# Substitutions in a minibinder against a cyanobacterial response regulator

The target is a response regulator receiver protein from Cyanophyceae.

Target sequence: MATVLLVEDMQPEAALLAGYLQGEGFLVNRVVSAEEARQYLGKQKPDLIVLDVVLPGESGFEFCRQVKKQPETSDIPIVICSSKQGDIDKFWGMKQGAAAYLTKPVDKGELIRTARNLVGRF

Starting binder sequence: MNYDDFEPDFRDFLDFLERILNGEEDKEYSFKEIYKVIKQASKTESPKQRKVLRKFLRKFKKRL

Predicted structure:
């Protein structure tokens, strides 16, 4: 069973994304900030991170960069799901090492297809 | 130009553009691809951001 760390502070959006992933057999653990995500990563290594870059406090772009710099977590694929849809935002997310950038509202089929491709299980 | 007035994520992007122009970035990006990103962004970003992006647009165009 593949585990997803979902980093999303907006409860309705988190419920929606978690429902999509859980309905397809993923185990979803949700945190609401980059700090909580780092605490999670200090204890467990998920198969995938689904990340909103608009977070309270630390930017999700900075979090993505730090995860990808650290050898212990650099191999965890990160999918960004964000309302930020500008060309710089998309470029910057991919430059920080994200494996994919999906704009909100998130298409269920696209999220699941992307997650399965990145996890490589199923 | 003084980048301190920009949001941290945009400022980091501008620092990245400077590193690319100076040959200091480890991962190579096509100047053509960067030029396209800046060109598209200069149509939709704030006036202050567009001004600085247009300066970079000229610098990247010279390198094409």
């Amino acid at each position: 069973m593949a585990t997803v760390l979902l980093v999303e502070d907006m409860q309705p959006e988190a419920a929606l994304l978690a429902g999509y992933l859980q309905g397809e057999g993923f185990l979803v653990n949700r945190v609401v900030s980059a700090e909580e995500a780092r605490q999670y990563l200090g204890k467990q290594k998920p198969d995938l991170i689904v990340l909103d870059v608009v977070l309270p406090g630390e930017s999700g772009f900075e979090f993505c960069r730090q995860v990808k710099k650290q050898p212990e977590t650099s191999d965890i694929p990160i999918v960004i799901c964000s309302s930020k849809q500008g060309d710089i935002d998309k470029f910057w997310g991919m430059k920080q090492g994200a494996a994919a950038y999906l704009t909100k509202p998130v298409d269920k089929g696209e999220l699941i297809r992307t997650a399965r491709n990145l996890v490589g299980r199923f | 130009m003084n980048y301190d007035d920009f949001e941290p994520d945009f400022r980091d992007f501008l620092d990245f553009l400077e590193r690319i122009l100076n040959g200091e970035e480890d991962k190579e990006y096509s100047f053509k691809e960067i030029y396209k990103v800046i060109k598209q962004a200069s149509k939709t970003e704030s006036p202050k951001q567009r001004k600085v992006l247009r300066k970079f647009l000229r610098k990247f165009k010279k390198r094409l």

All structures and changes in binding reported here are predictions, not measurements.

## 1. F13Q and S46T

Together, F13Q and S46T are predicted to impair binding relative to the starting design. F13, in binder helix 1, lies against target I88, F91 and W92, while loop residue S46 has no lasting contact. The mutant cannot be placed reliably, plausibly because polar glutamine covers this hydrophobic patch poorly, although neither substitution is tested alone.

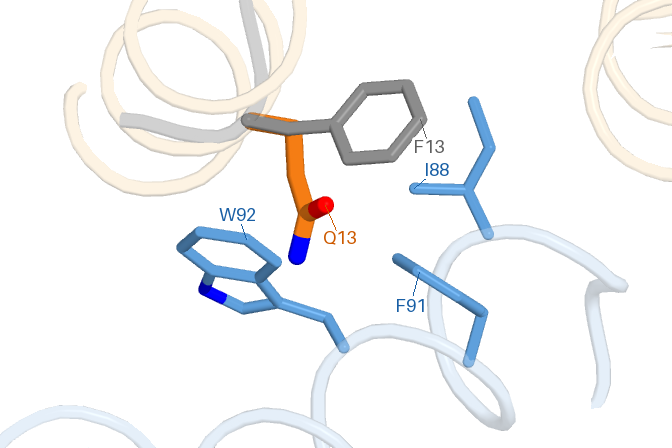
F13Q overlaid on the earlier pose, with the old side chain in gray, the new one in orange and target I88, F91 and W92 in blue. Each close-up shows one of several predicted models, with close polar atoms joined by dashes; a bond that most other predictions lack is treated as absent in the text.

## 2. F13W and L53V

The F13W/L53V mutant is computed to be unfavorable. Both original residues touch target I88, L53 doing so from binder helix 3. Enlarging one and shortening the other may spoil their fit around it, but the mutant's position is too uncertain to tell.

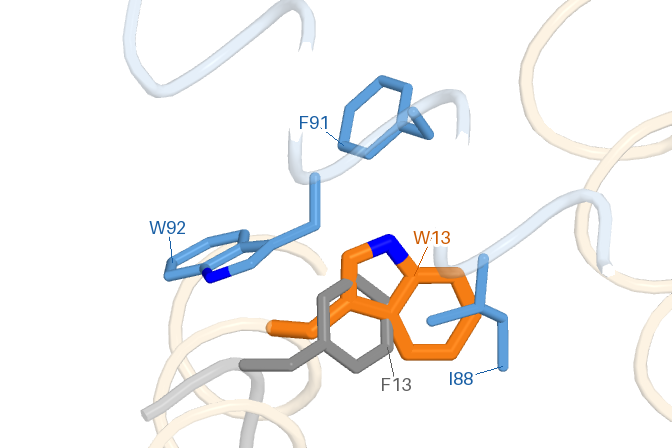
F13W beside target I88, F91 and W92.

## 3. F16Y

F16Y is predicted to impair binding. In binder helix 1, F16 rests on target F91, W92 and K95. Tyrosine adds only a hydroxyl, yet no dependable binding mode emerges, and the contacts do not explain why.

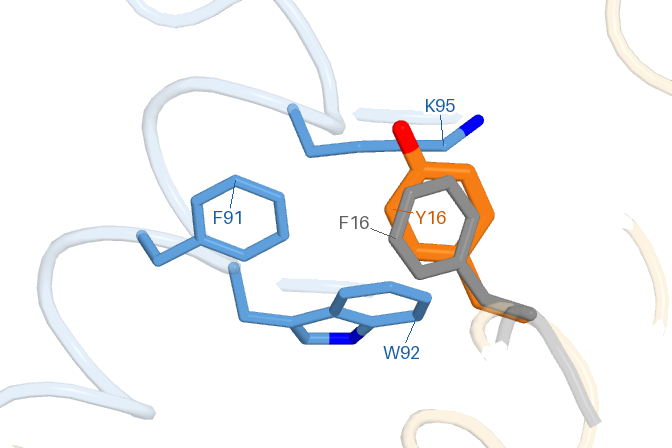
F16Y superimposed on the earlier pose, with target F91, W92 and K95.

## 4. Y29F and E45M

Combining Y29F with E45M is computed to be unfavorable, so the starting design remains the running best. Both positions lie in binder loops, where Y29 leans on target K95 and E45 grazes target I88. The mutant loses a hydroxyl and a negative charge, and its uncertain placement leaves open which matters.

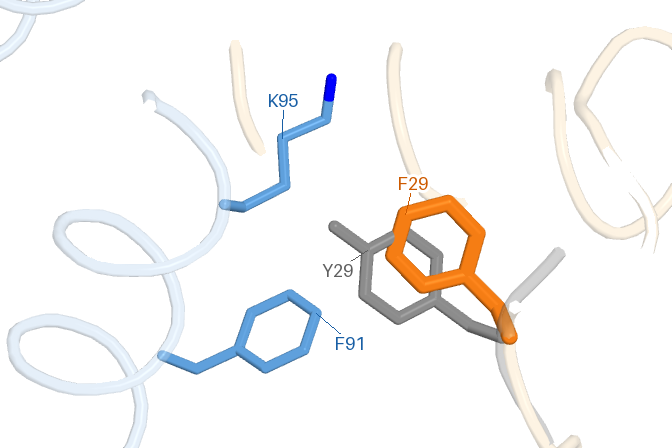
Y29F set onto the earlier pose, near target F91 and K95.

## 5. D12N and Q40N

D12N with Q40N is predicted to improve binding, and this mutant becomes the running best. In binder helix 2, the shorter N40 forms a hydrogen bond to target D87, which Q40 only rests against. In helix 1, N12 has less contact with target W92 than D12 does. The hydrogen bond could account for the gain, but the two effects are not separated.

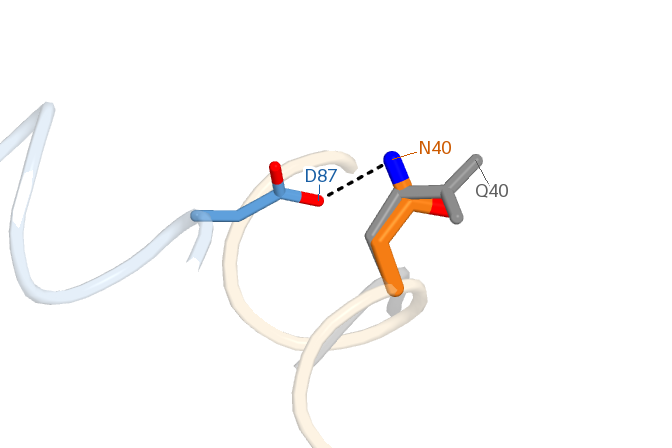
Q40N next to target D87.

## 6. N12G and F16Y

Predicted binding is essentially unchanged by N12G with F16Y, and neither is carried forward. Binder position 12 still only brushes target W92, and Y16 keeps the contacts with target F91, W92 and K95. Binder E28 gains a salt bridge to K95, and binder Y29 reaches F91. Glycine's tendency to destabilize helices may offset these additions.

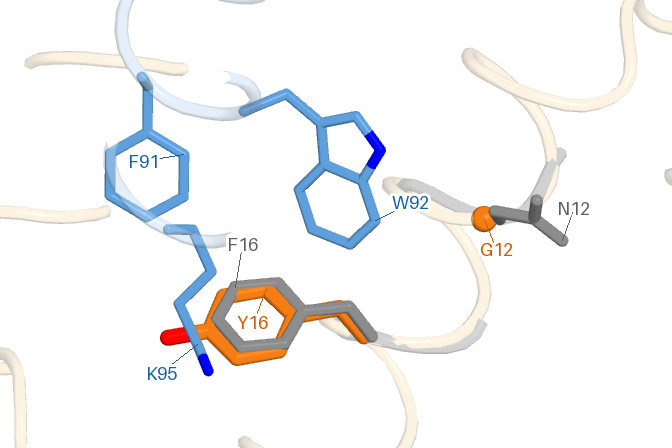
F16Y and N12G with target F91, W92 and K95.

## 7. V37R

V37R is computed to be strongly unfavorable. V37, in binder helix 2, sits against target I88 and F91, whereas the mutant finds no well-defined position. A long, charged arginine is probably hard to accommodate in this compact nonpolar contact.

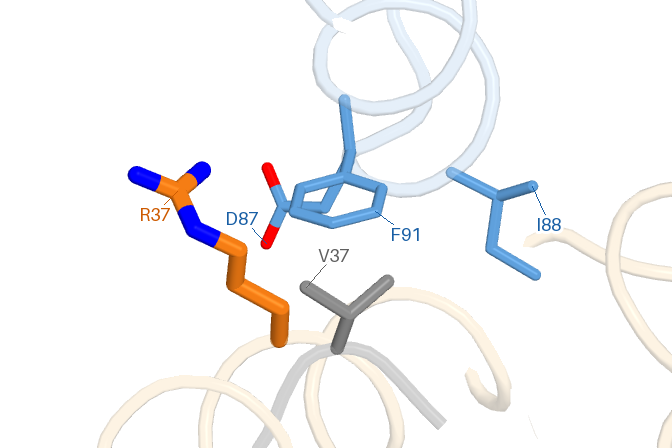
V37R near target D87, I88 and F91.

## 8. N40F

N40F is predicted to impair binding severely. The phenyl ring cannot reproduce the hydrogen bond from binder N40 to target D87, and the modelled complex becomes unreliable. A bulky hydrophobic group is likely a poor neighbor for that carboxylate.

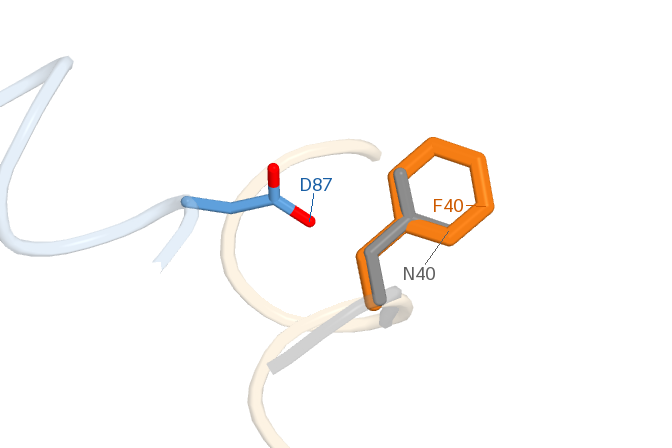
N40F alongside target D87.

## 9. F16D

The computed effect of F16D is unfavorable. It removes the binder ring that covers target F91, W92 and K95, leaving no trustworthy pose. Aspartate could in principle pair with the lysine, but that apparently cannot replace packing against two aromatic residues.

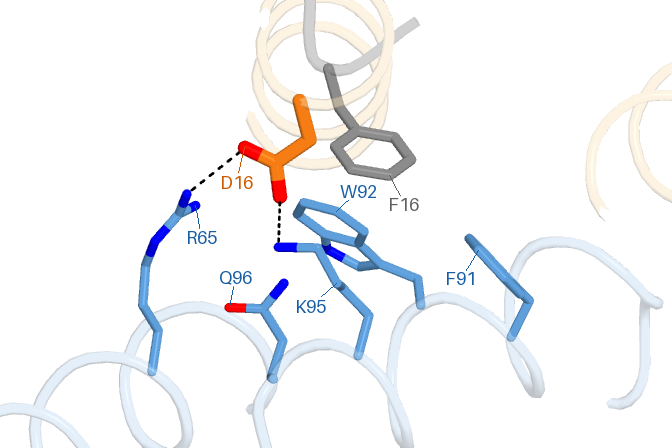
F16D among target R65, F91, W92, K95 and Q96.

## 10. F13I and F16Q

F13I combined with F16Q is predicted to impair binding greatly. Binder helix 1 loses both rings that meet target F91 and W92, and the mutant's placement is unresolved. A branched aliphatic chain and a polar amide presumably offer too little flat, nonpolar surface.

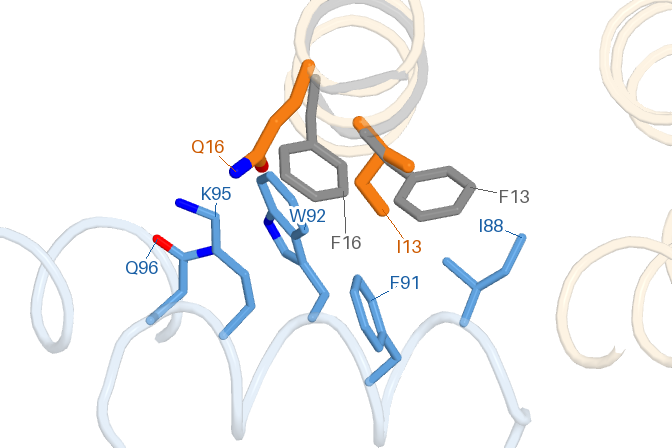
F13I and F16Q overlaid on the earlier pose, with target I88, F91, W92, K95 and Q96.

## 11. F13Y

On its own, F13Y is computed to be highly unfavorable. Binder F13 fits against target I88, F91 and W92, but with tyrosine the complex is poorly defined. The site may lack either room or a hydrogen-bonding partner for the hydroxyl, which is costly to bury unpaired.

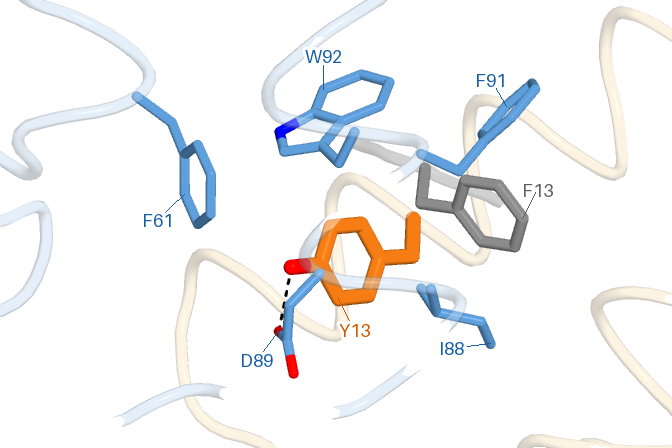
F13Y with target F61, I88, D89, F91 and W92.

## 12. F16Y

Made in the D12N/Q40N background, F16Y is predicted to improve binding markedly and joins the running best. Y16 retains the contacts with target F91, W92 and K95. Elsewhere on the binder, N12 settles against W92, E28 forms a salt bridge with K95, and Y29 gains contact with F91.

The benefit may therefore come from a closer fit of the surrounding residues. It also depends on context: the same substitution is computed to be unfavorable in the starting design (mutant 3) and neutral alongside N12G (mutant 6).

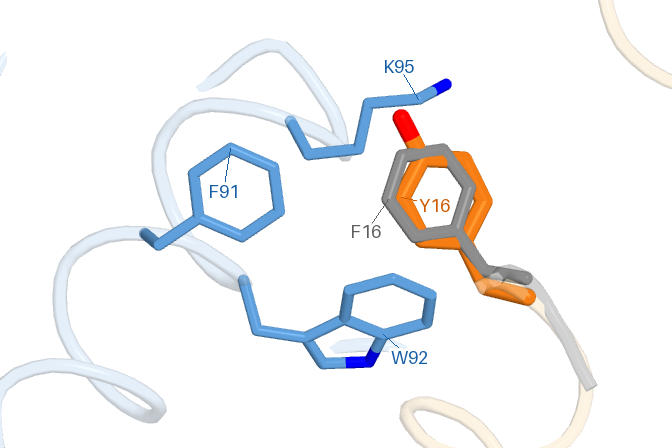
F16Y against target F91, W92 and K95.

## 13. F13Y and Y16I

The F13Y/Y16I pair is computed to be very unfavorable. Both binder positions normally contact target F91 and W92, and the mutant has no credible pose. F13Y alone is damaging in mutant 11, so the cost of isoleucine at position 16 cannot be judged.

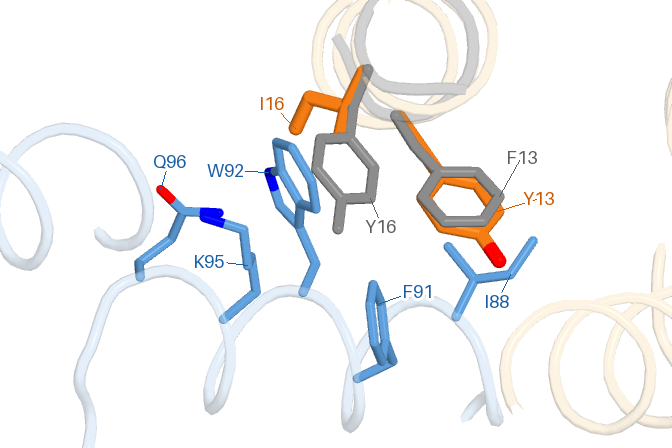
F13Y and Y16I superimposed on the earlier pose, with target I88, F91, W92, K95 and Q96.

## 14. N12D and I20V

N12D with I20V is predicted to improve binding, and both enter the running best. The restored binder D12 lies against target W92, as N12 does. Position 20, also in helix 1, has no persistent target contact with either side chain. These contacts neither explain the gain nor assign it to one substitution.

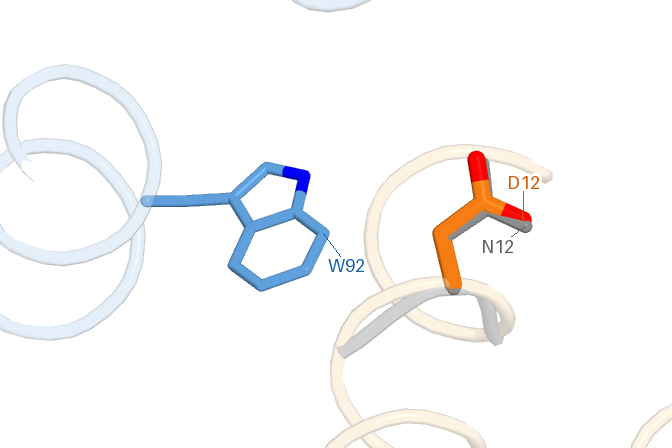
N12D beside target W92.

## 15. D9L

D9L is predicted to impair binding sharply. In binder helix 1, D9 hydrogen-bonds to target S59 and touches target F61. Leucine might suit the aromatic ring but cannot accept the hydrogen bond, which may be why the mutant has no clear docking position.

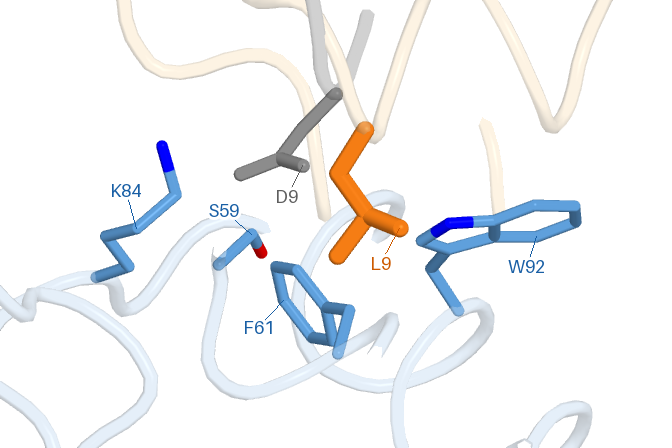
D9L set onto the earlier pose, with target S59, F61, K84 and W92.

## 16. F13D and A41G

F13D with A41G is computed to be strongly unfavorable. Aspartate puts a charge where binder F13 meets target I88, F91 and W92, and glycine removes the helix 2 methyl group that touches I88. Either could contribute to the loss of a reliable pose.

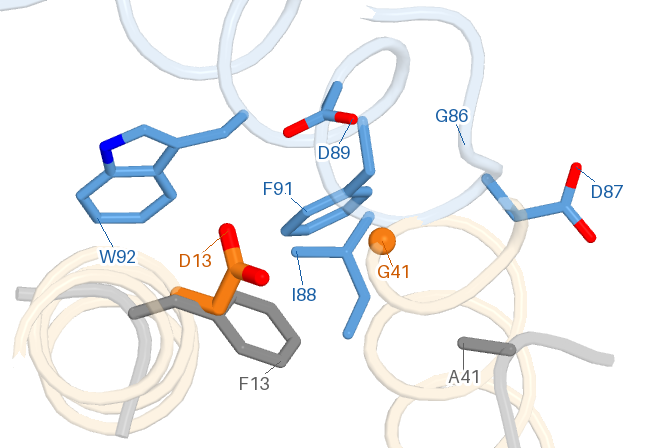
F13D and A41G overlaid on the earlier pose, with target G86, D87, I88, D89, F91 and W92.

## 17. Y29A and L53A

Y29A and L53A together are predicted to impair binding greatly. Binder A29 still touches target F91 but no longer reaches K95, and binder A53 loses the contact with target I88. The salt bridges from binder D26 and E28 to K95 also disappear.

New polar contacts do not compensate: binder E7 pairs with target K84, binder K27 makes a backbone hydrogen bond to K95, and binder N40 hydrogen-bonds to target D87. The larger side chains may supply both packing and support for the acidic loop.

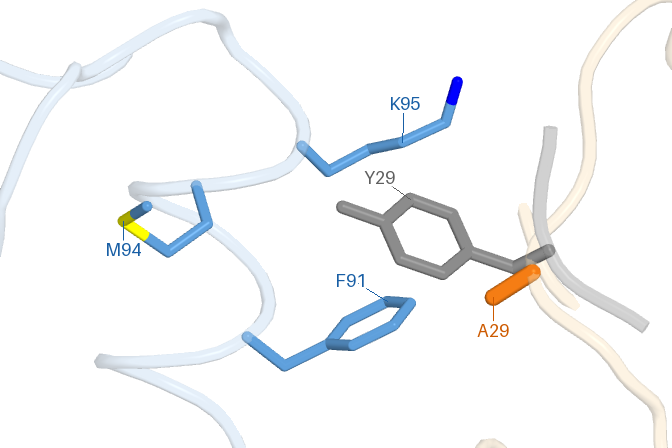
Y29A near target F91, M94 and K95.

## 18. Y16R and N40R

The computed effect of Y16R with N40R is highly unfavorable. In the running best, Y16 covers target F91, W92 and K95, while N40 only skims target D87. The mutant cannot be positioned with confidence. Loss of the ring and repulsion from K95 are possible causes, as is the added bulk at position 40.

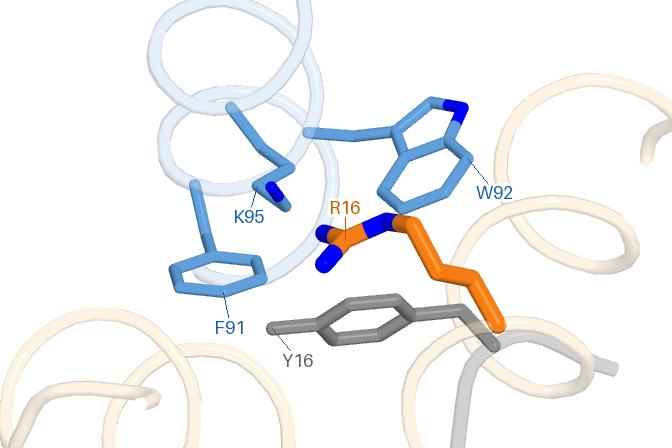
Y16R superimposed on the earlier pose, with target F91, W92 and K95.

## 19. Y16G and E28D

Y16G with E28D is predicted to impair binding, so the running best stands. Binder G16 keeps only a marginal contact with target W92, and binder loop positions 26 and 28 lose their salt bridges to target K95.

The binder also shifts. Its D9 loses the hydrogen bond to target S59, while its D12 trades packing on W92 for a hydrogen bond, touches target E62 and forms a salt bridge with target R65. The ring and the longer acidic side chain may together help hold the original orientation.

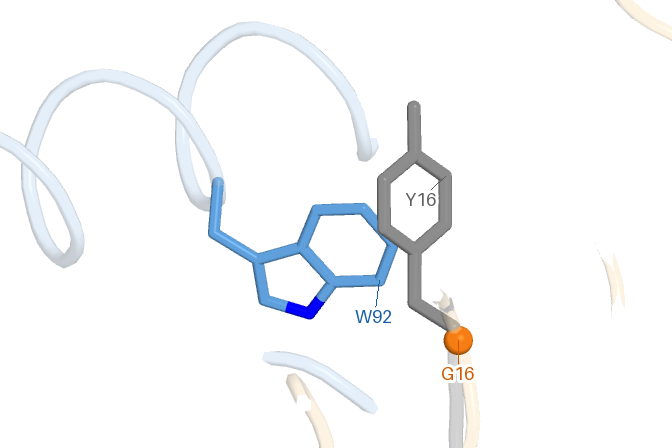
Y16G near target W92, with the old binder overlaid on the new pose.

## The best design and what the target favors

Mutant 14 is the best design overall. It differs from the start by F16Y, I20V and Q40N, which together are predicted to improve binding greatly.

Final binder sequence: MNYDDFEPDFRDFLDYLERVLNGEEDKEYSFKEIYKVIKNASKTESPKQRKVLRKFLRKFKKRL

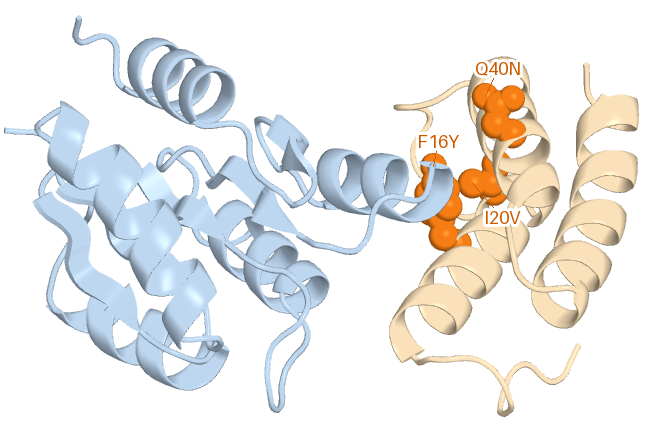
The final complex, with the target in pale blue, the binder in pale orange and side chains that differ from the start as orange spheres.

The predictions favor a binder that closely covers the helical patch formed by target I88, F91 and W92. Binder position 13 does best as phenylalanine: every mutant replacing it fares worse, even when only a hydroxyl is added. Position 16 favors an aromatic ring, with tyrosine preferred in the D12N/Q40N background but not in the starting one. Binder F10, V37, A41 and L53 supply nonpolar contacts around I88, and binder D12 rests on W92.

At the rim, the predictions favor matched polar groups. Binder D9 hydrogen-bonds to target S59, while acidic D26 and E28 and aromatic Y29 in the binder loop engage target K95. A small amide appears to suit position 40 near target D87, although its hydrogen bond does not persist in the final design.

The predictions argue against charges at binder positions 13, 16 and 37, bulky residues at 40, leucine at 9, and trimming Y29 and L53 together.